Biochemist: Which surface of the target does this binder cover?

Structural biologist: A run of strands and loops in the latter part of the SUF system FeS cluster assembly SufBD core domain-containing protein from the Patescibacteria group. The 79-residue minibinder pairs its first and third strands with that stretch through backbone hydrogen bonds. All structures and binding effects here are computed, so experiments might disagree.

Biochemist: The target sequence is: MTEITKKITITDSEIVKLTEPGNYLIELTKPEATAEIFGSFSVSGEERAKIIVTIHHKAPQTLAKTNLRGVARDKAHLSFSGKIIIDEHCGSTNSFLTERILLLSDTATAEAIPDLEILSDDVKCSHAASVSSIPAEQLFYLMSRGISKAEAEKLIVAGFLRLD

The starting binder is: MRHLELPVDVERLTDDPDRPALRVIIRLRSAILVTVTVTLPPGFRAAEVSRDRDVTVTAGRATLSDAGDGTVTVIFVKD

The first mutant combines H3Y and T71E. Binder His3, in a loop, grazes target Val131 and Ser132, while Thr71, in strand seven, has no lasting contact. Verdict?

Structural biologist: Predicted to be beneficial, so this becomes the current lead. Tyr3 rests against target Ser132, and binder Glu11 gains a salt bridge to target Lys124. The larger ring may cover more surface, but neither swap is tested alone.

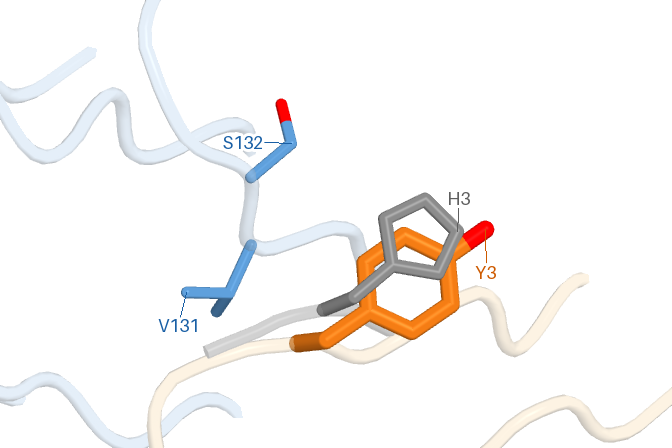
H3Y, with the old side chain gray, the new one orange, and target Val131 and Ser132 blue. These views use one predicted model apiece and draw its polar contacts as dashes; the discussion ignores those that don't recur across predictions.

Biochemist: The binder's loop residue Arg2 contacts target Leu103 and Asp106 and hydrogen-bonds to nearby backbone. Its Val8, in strand one, leans on target Leu116. Does R2L with V8E do anything to binding?

Structural biologist: Yes, it greatly weakens predicted binding, and no reliable pose emerges. Leucine cannot make arginine's side-chain hydrogen bonds, and glutamate brings charge to a greasy spot. Either could be responsible.

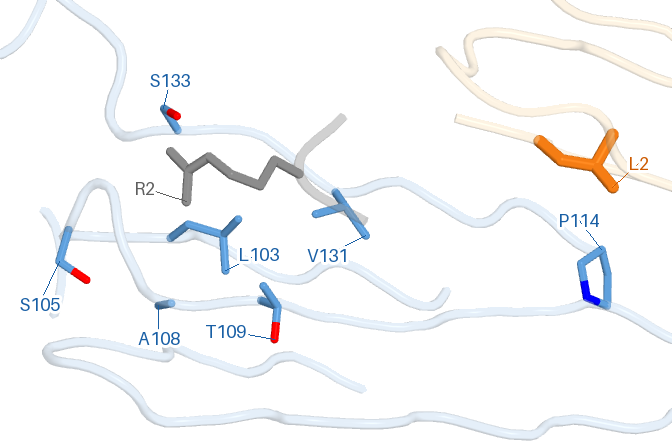
R2L laid onto the earlier pose, with target Leu103, Ser105, Ala108 and Ser133.

Biochemist: Binder Val10, in strand one, pairs with target Cys125 and sits against it. V10A: good idea or bad?

Structural biologist: Bad idea; modelled binding drops sharply, and the binder's placement becomes uncertain. Alanine can make the same backbone bonds, so valine's hydrophobic bulk probably matters.

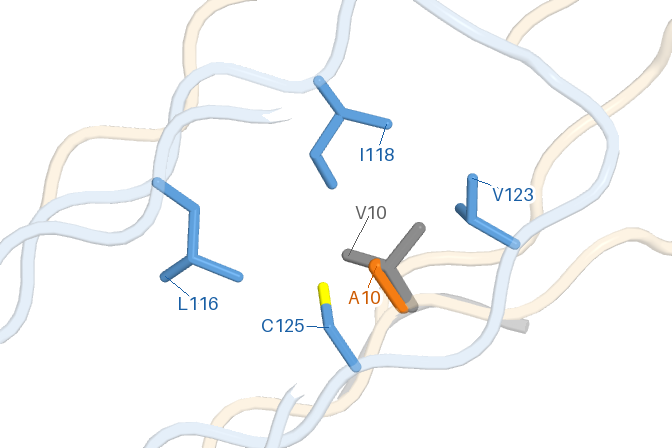
V10A among target Leu116, Ile118, Val123 and Cys125.

Biochemist: Should I expect P20G with T37V to boost binding? The binder's Pro20, in a loop, meets target Asp121, and its Thr37, in strand three, skims target Asp115 and Leu116.

Structural biologist: No, expect a steep decline, with no dependable complex. Glycine may loosen the loop, and valine removes a hydroxyl, but their effects cannot be separated.

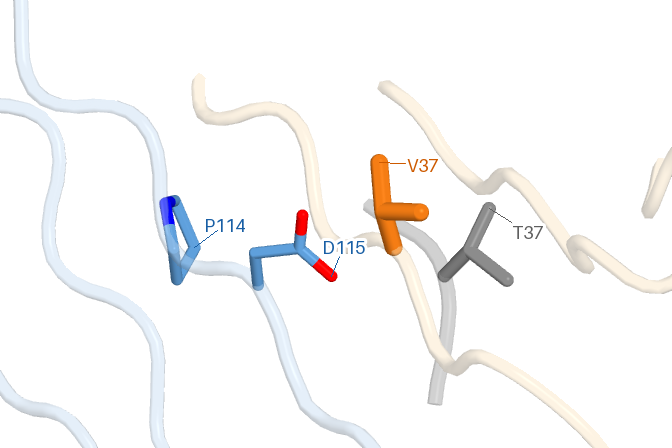
T37V near target Pro114 and Asp115.

Biochemist: Binder Leu40, in a loop, hardly reaches target Ile118 and Leu119. Might L40Y bind more poorly?

Structural biologist: Yes, far poorer binding is expected. There is no trustworthy pose to explain it, though a bulky, more polar ring might not fit there.

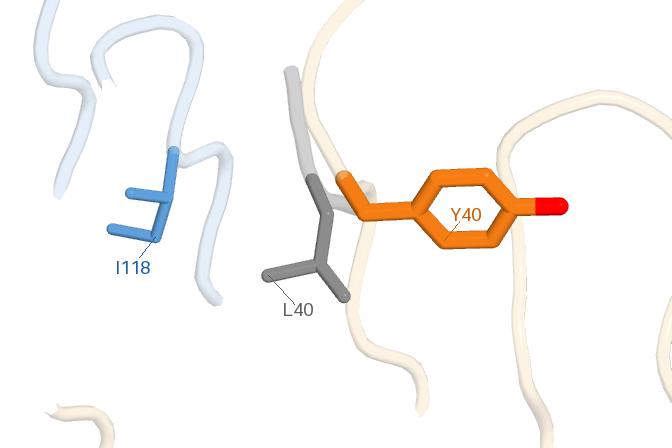
L40Y beside target Ile118.

Biochemist: What happens if we go with P7S? Binder Pro7, in strand one, only brushes target His127 and Ala128.

Structural biologist: Predicted binding improves, and the swap joins the current lead. Ser7 touches just as lightly, but binder Leu6 now nestles against target Ala129, while binder Val38 leaves target Leu116. Proline lacks a backbone NH and distorts strands, so serine may allow more regular pairing.

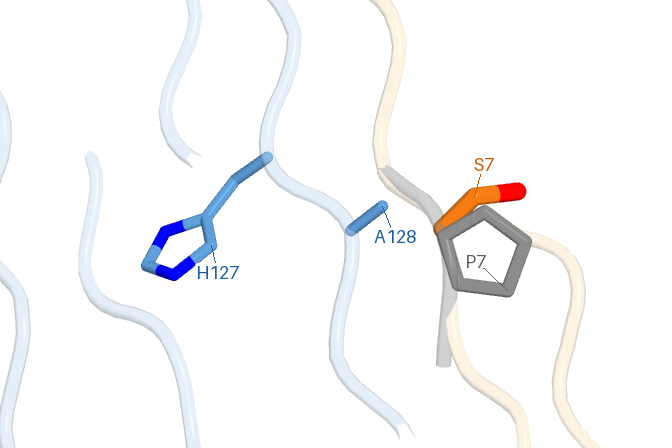
P7S opposite target His127 and Ala128.

Biochemist: Binder Arg2 still contacts target Leu103, Asp106 and the surrounding backbone. Verdict on R2Q?

Structural biologist: Neutral in the prediction, so arginine stays. Gln2 lies against target Leu103 and Val131 and hydrogen-bonds to the backbone of target Ala110, which may compensate. A positive charge seems dispensable here.

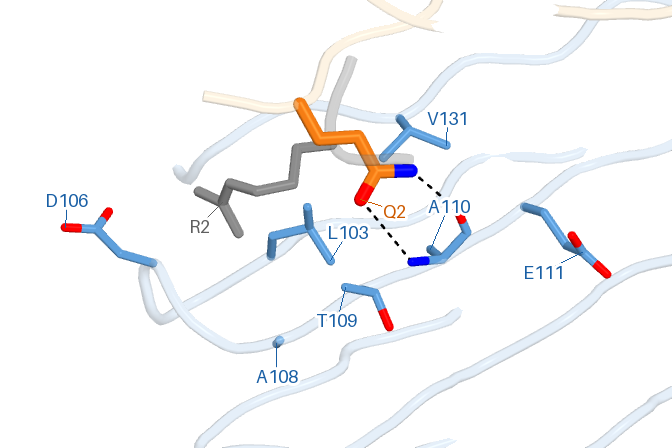
R2Q with target Leu103, Asp106, Ala110 and Val131.

Biochemist: Does L6I with A62V do anything at all? Binder Leu6, in strand one, touches target Pro114 and Ala129; Ala62, in strand six, makes no consistent contact.

Structural biologist: Yes, it strengthens computed binding, and both swaps enter the current lead. Ile6 keeps the Pro114 contact and backbone pairing with Ala129, and binder Met1 now meets target Glu111. Both new side chains are beta-branched, which generally suits strands, but neither can take sole credit.

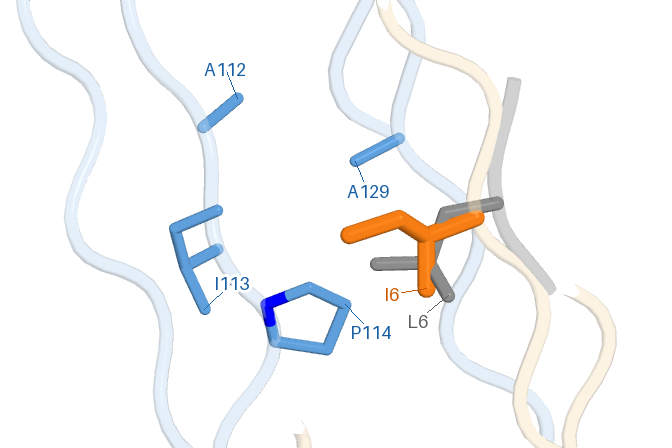
L6I among target Ala112, Ile113, Pro114 and Ala129.

Biochemist: Binder Tyr3 rests on target Ser132, and binder Val10 pairs with target Cys125. Y3F plus V10E: good idea or bad?

Structural biologist: Bad idea; predicted binding plunges, leaving no credible pose. Given V10A, I suspect the glutamate, a charge in hydrophobic surroundings, although losing tyrosine's hydroxyl could contribute.

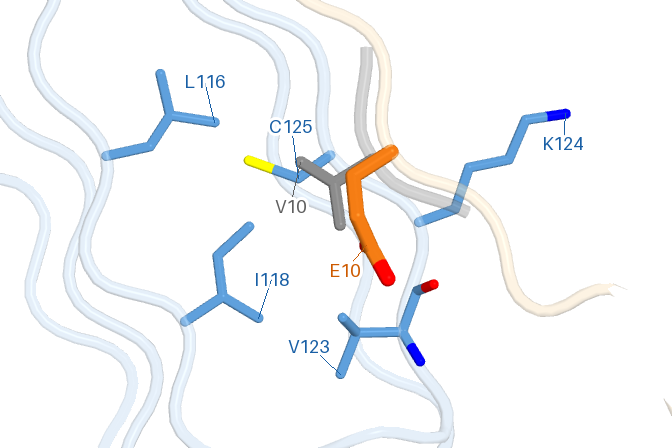
V10E with target Leu116, Ile118, Val123, Lys124 and Cys125.

Biochemist: Should I expect a boost from P20G with T39R? Binder Pro20 meets target Asp121. Binder Thr39, in strand three, pairs with target Leu116 and Ile118 and touches Glu117.

Structural biologist: No, expect a decline. Arg39 keeps those contacts without gaining a salt bridge to Glu117, while Gly20 scarcely reaches Asp121. Both mutants carrying P20G lose ground, which casts suspicion on glycine without isolating it.

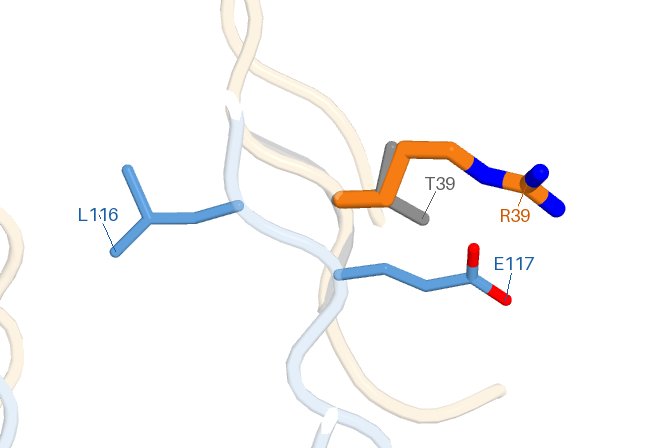
T39R beside target Leu116 and Glu117.

Biochemist: Might T37P bind more poorly? Binder Thr37 only skims target Asp115 and Leu116.

Structural biologist: No, predicted binding is similar, and threonine stays. Pro37 grazes Leu116, so there was perhaps little to lose. Binder Met1 also lets go of target Ala110 and Glu111, suggesting those contacts are minor.

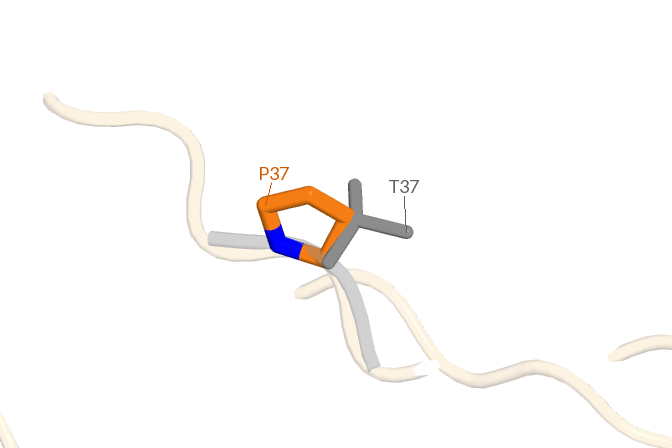
T37P, with no target residue near enough to draw.

Biochemist: Binder Leu4, in strand one, meets target Val131 through both backbone and side chain. What happens with L4V?

Structural biologist: Modelled binding gets weaker. Val4 keeps the backbone pairing but loses the side-chain contact, probably because it is too short. Binder Asp9 also loses its hydrogen bond to target Ser126.

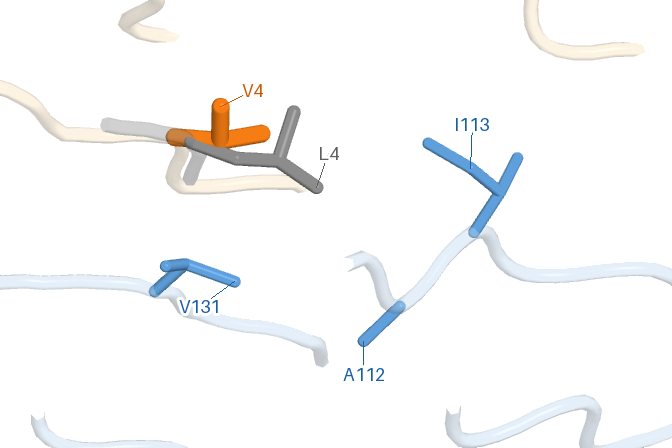
L4V near target Ala112, Ile113 and Val131.

Biochemist: Binder Val8 pairs with target His127 and leans on target Leu116. Verdict on V8A?

Structural biologist: Predicted to be strongly detrimental. Ala8 still pairs with His127 but no longer reaches Leu116, so that hydrophobic contact looks important. This also fits V8E being the harmful partner of R2L.

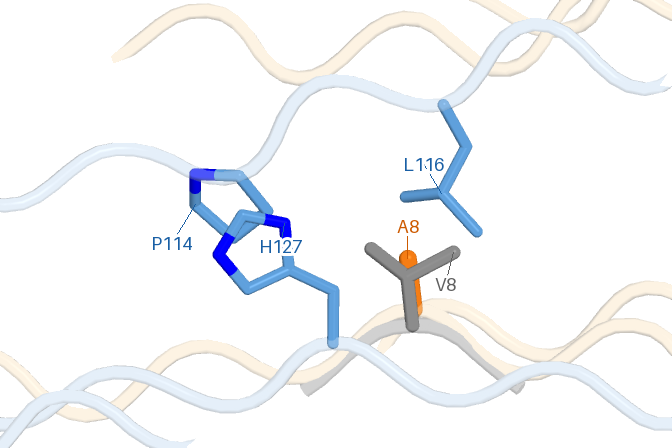
V8A with target Pro114, Leu116 and His127.

Biochemist: In binder strand one, Glu5 brushes target Ala129 and Ser130, and Glu11 forms a salt bridge with target Lys124. Does E5F with E11I change anything?

Structural biologist: Yes, it severely weakens predicted binding. Phe5 finds little contact, and Ile11 touches Lys124 but cannot pair with its charge. The lost bridge is a plausible cause, though E5F may share the blame.

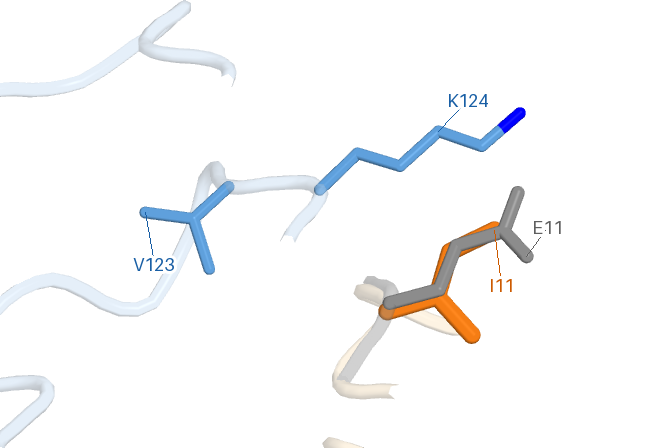
E11I beside target Val123 and Lys124.

Biochemist: And Y3K with E11N, where the current lead contacts target Ser132 and Lys124: good idea or bad?

Structural biologist: Bad idea; computed binding falls a long way. Lys3 gives up Ser132, Asn11 loses the bridge, and binder Arg12 shifts its salt bridge from target Asp121 to Asp122. Glu11 is implicated again, though never swapped alone.

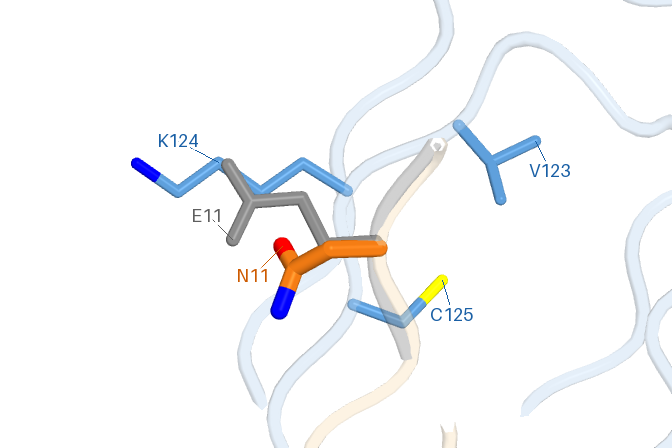
E11N near target Val123, Lys124 and Cys125.

Biochemist: Should I expect I6L with T37E to boost binding? Binder Ile6 contacts target Pro114 and Ala129, and binder Thr37 skims target Asp115 and Leu116.

Structural biologist: No, expect a large decline. Leu6 keeps those contacts, while Glu37 gains backbone pairing with Leu116 but sits close to the negative Asp115. Repulsion is a likely contributor, and undoing L6I may add to it.

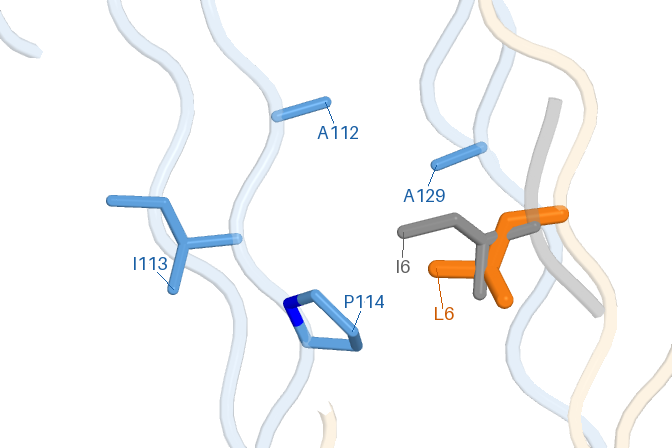
I6L among target Ala112, Ile113, Pro114 and Ala129.

Biochemist: Which design comes out best overall?

Structural biologist: The one carrying H3Y, L6I, P7S, A62V and T71E. It is predicted to bind far better than the start, with a confidently modelled interface: MRYLEISVDVERLTDDPDRPALRVIIRLRSAILVTVTVTLPPGFRAAEVSRDRDVTVTAGRVTLSDAGDGEVTVIFVKD

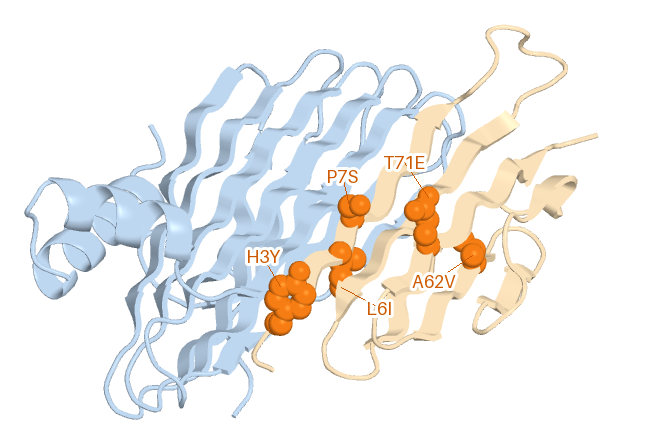
The final complex, with the target pale blue, the binder pale orange, and side chains that differ from the start as orange spheres.

Biochemist: So what does this target want from a binder?

Structural biologist: The predictions favor a regular first strand paired along target Val123 to Val131, with hydrophobic side chains at alternating positions: Leu4 against target Val131, Ile6 against Pro114, Val8 against Leu116, and Val10 beside Cys125. Binder Thr39 anchors the third strand through its backbone. With less certainty, they favor Tyr3 on target Ser132, an acidic Glu11 facing target Lys124, and Pro20 against target Asp121, which the unvaried binder Arg12 also engages. Position 2 accepts arginine or glutamine.

They argue against shrinking positions 4, 8 or 10, proline at 7 and tyrosine at 40. The paired swaps also caution against glycine at 20 and negative charge at 8, 10 or 37. Backbone pairing seems to align the binder, but strong predicted binding also needs side chains that fill the hydrophobic space alongside it.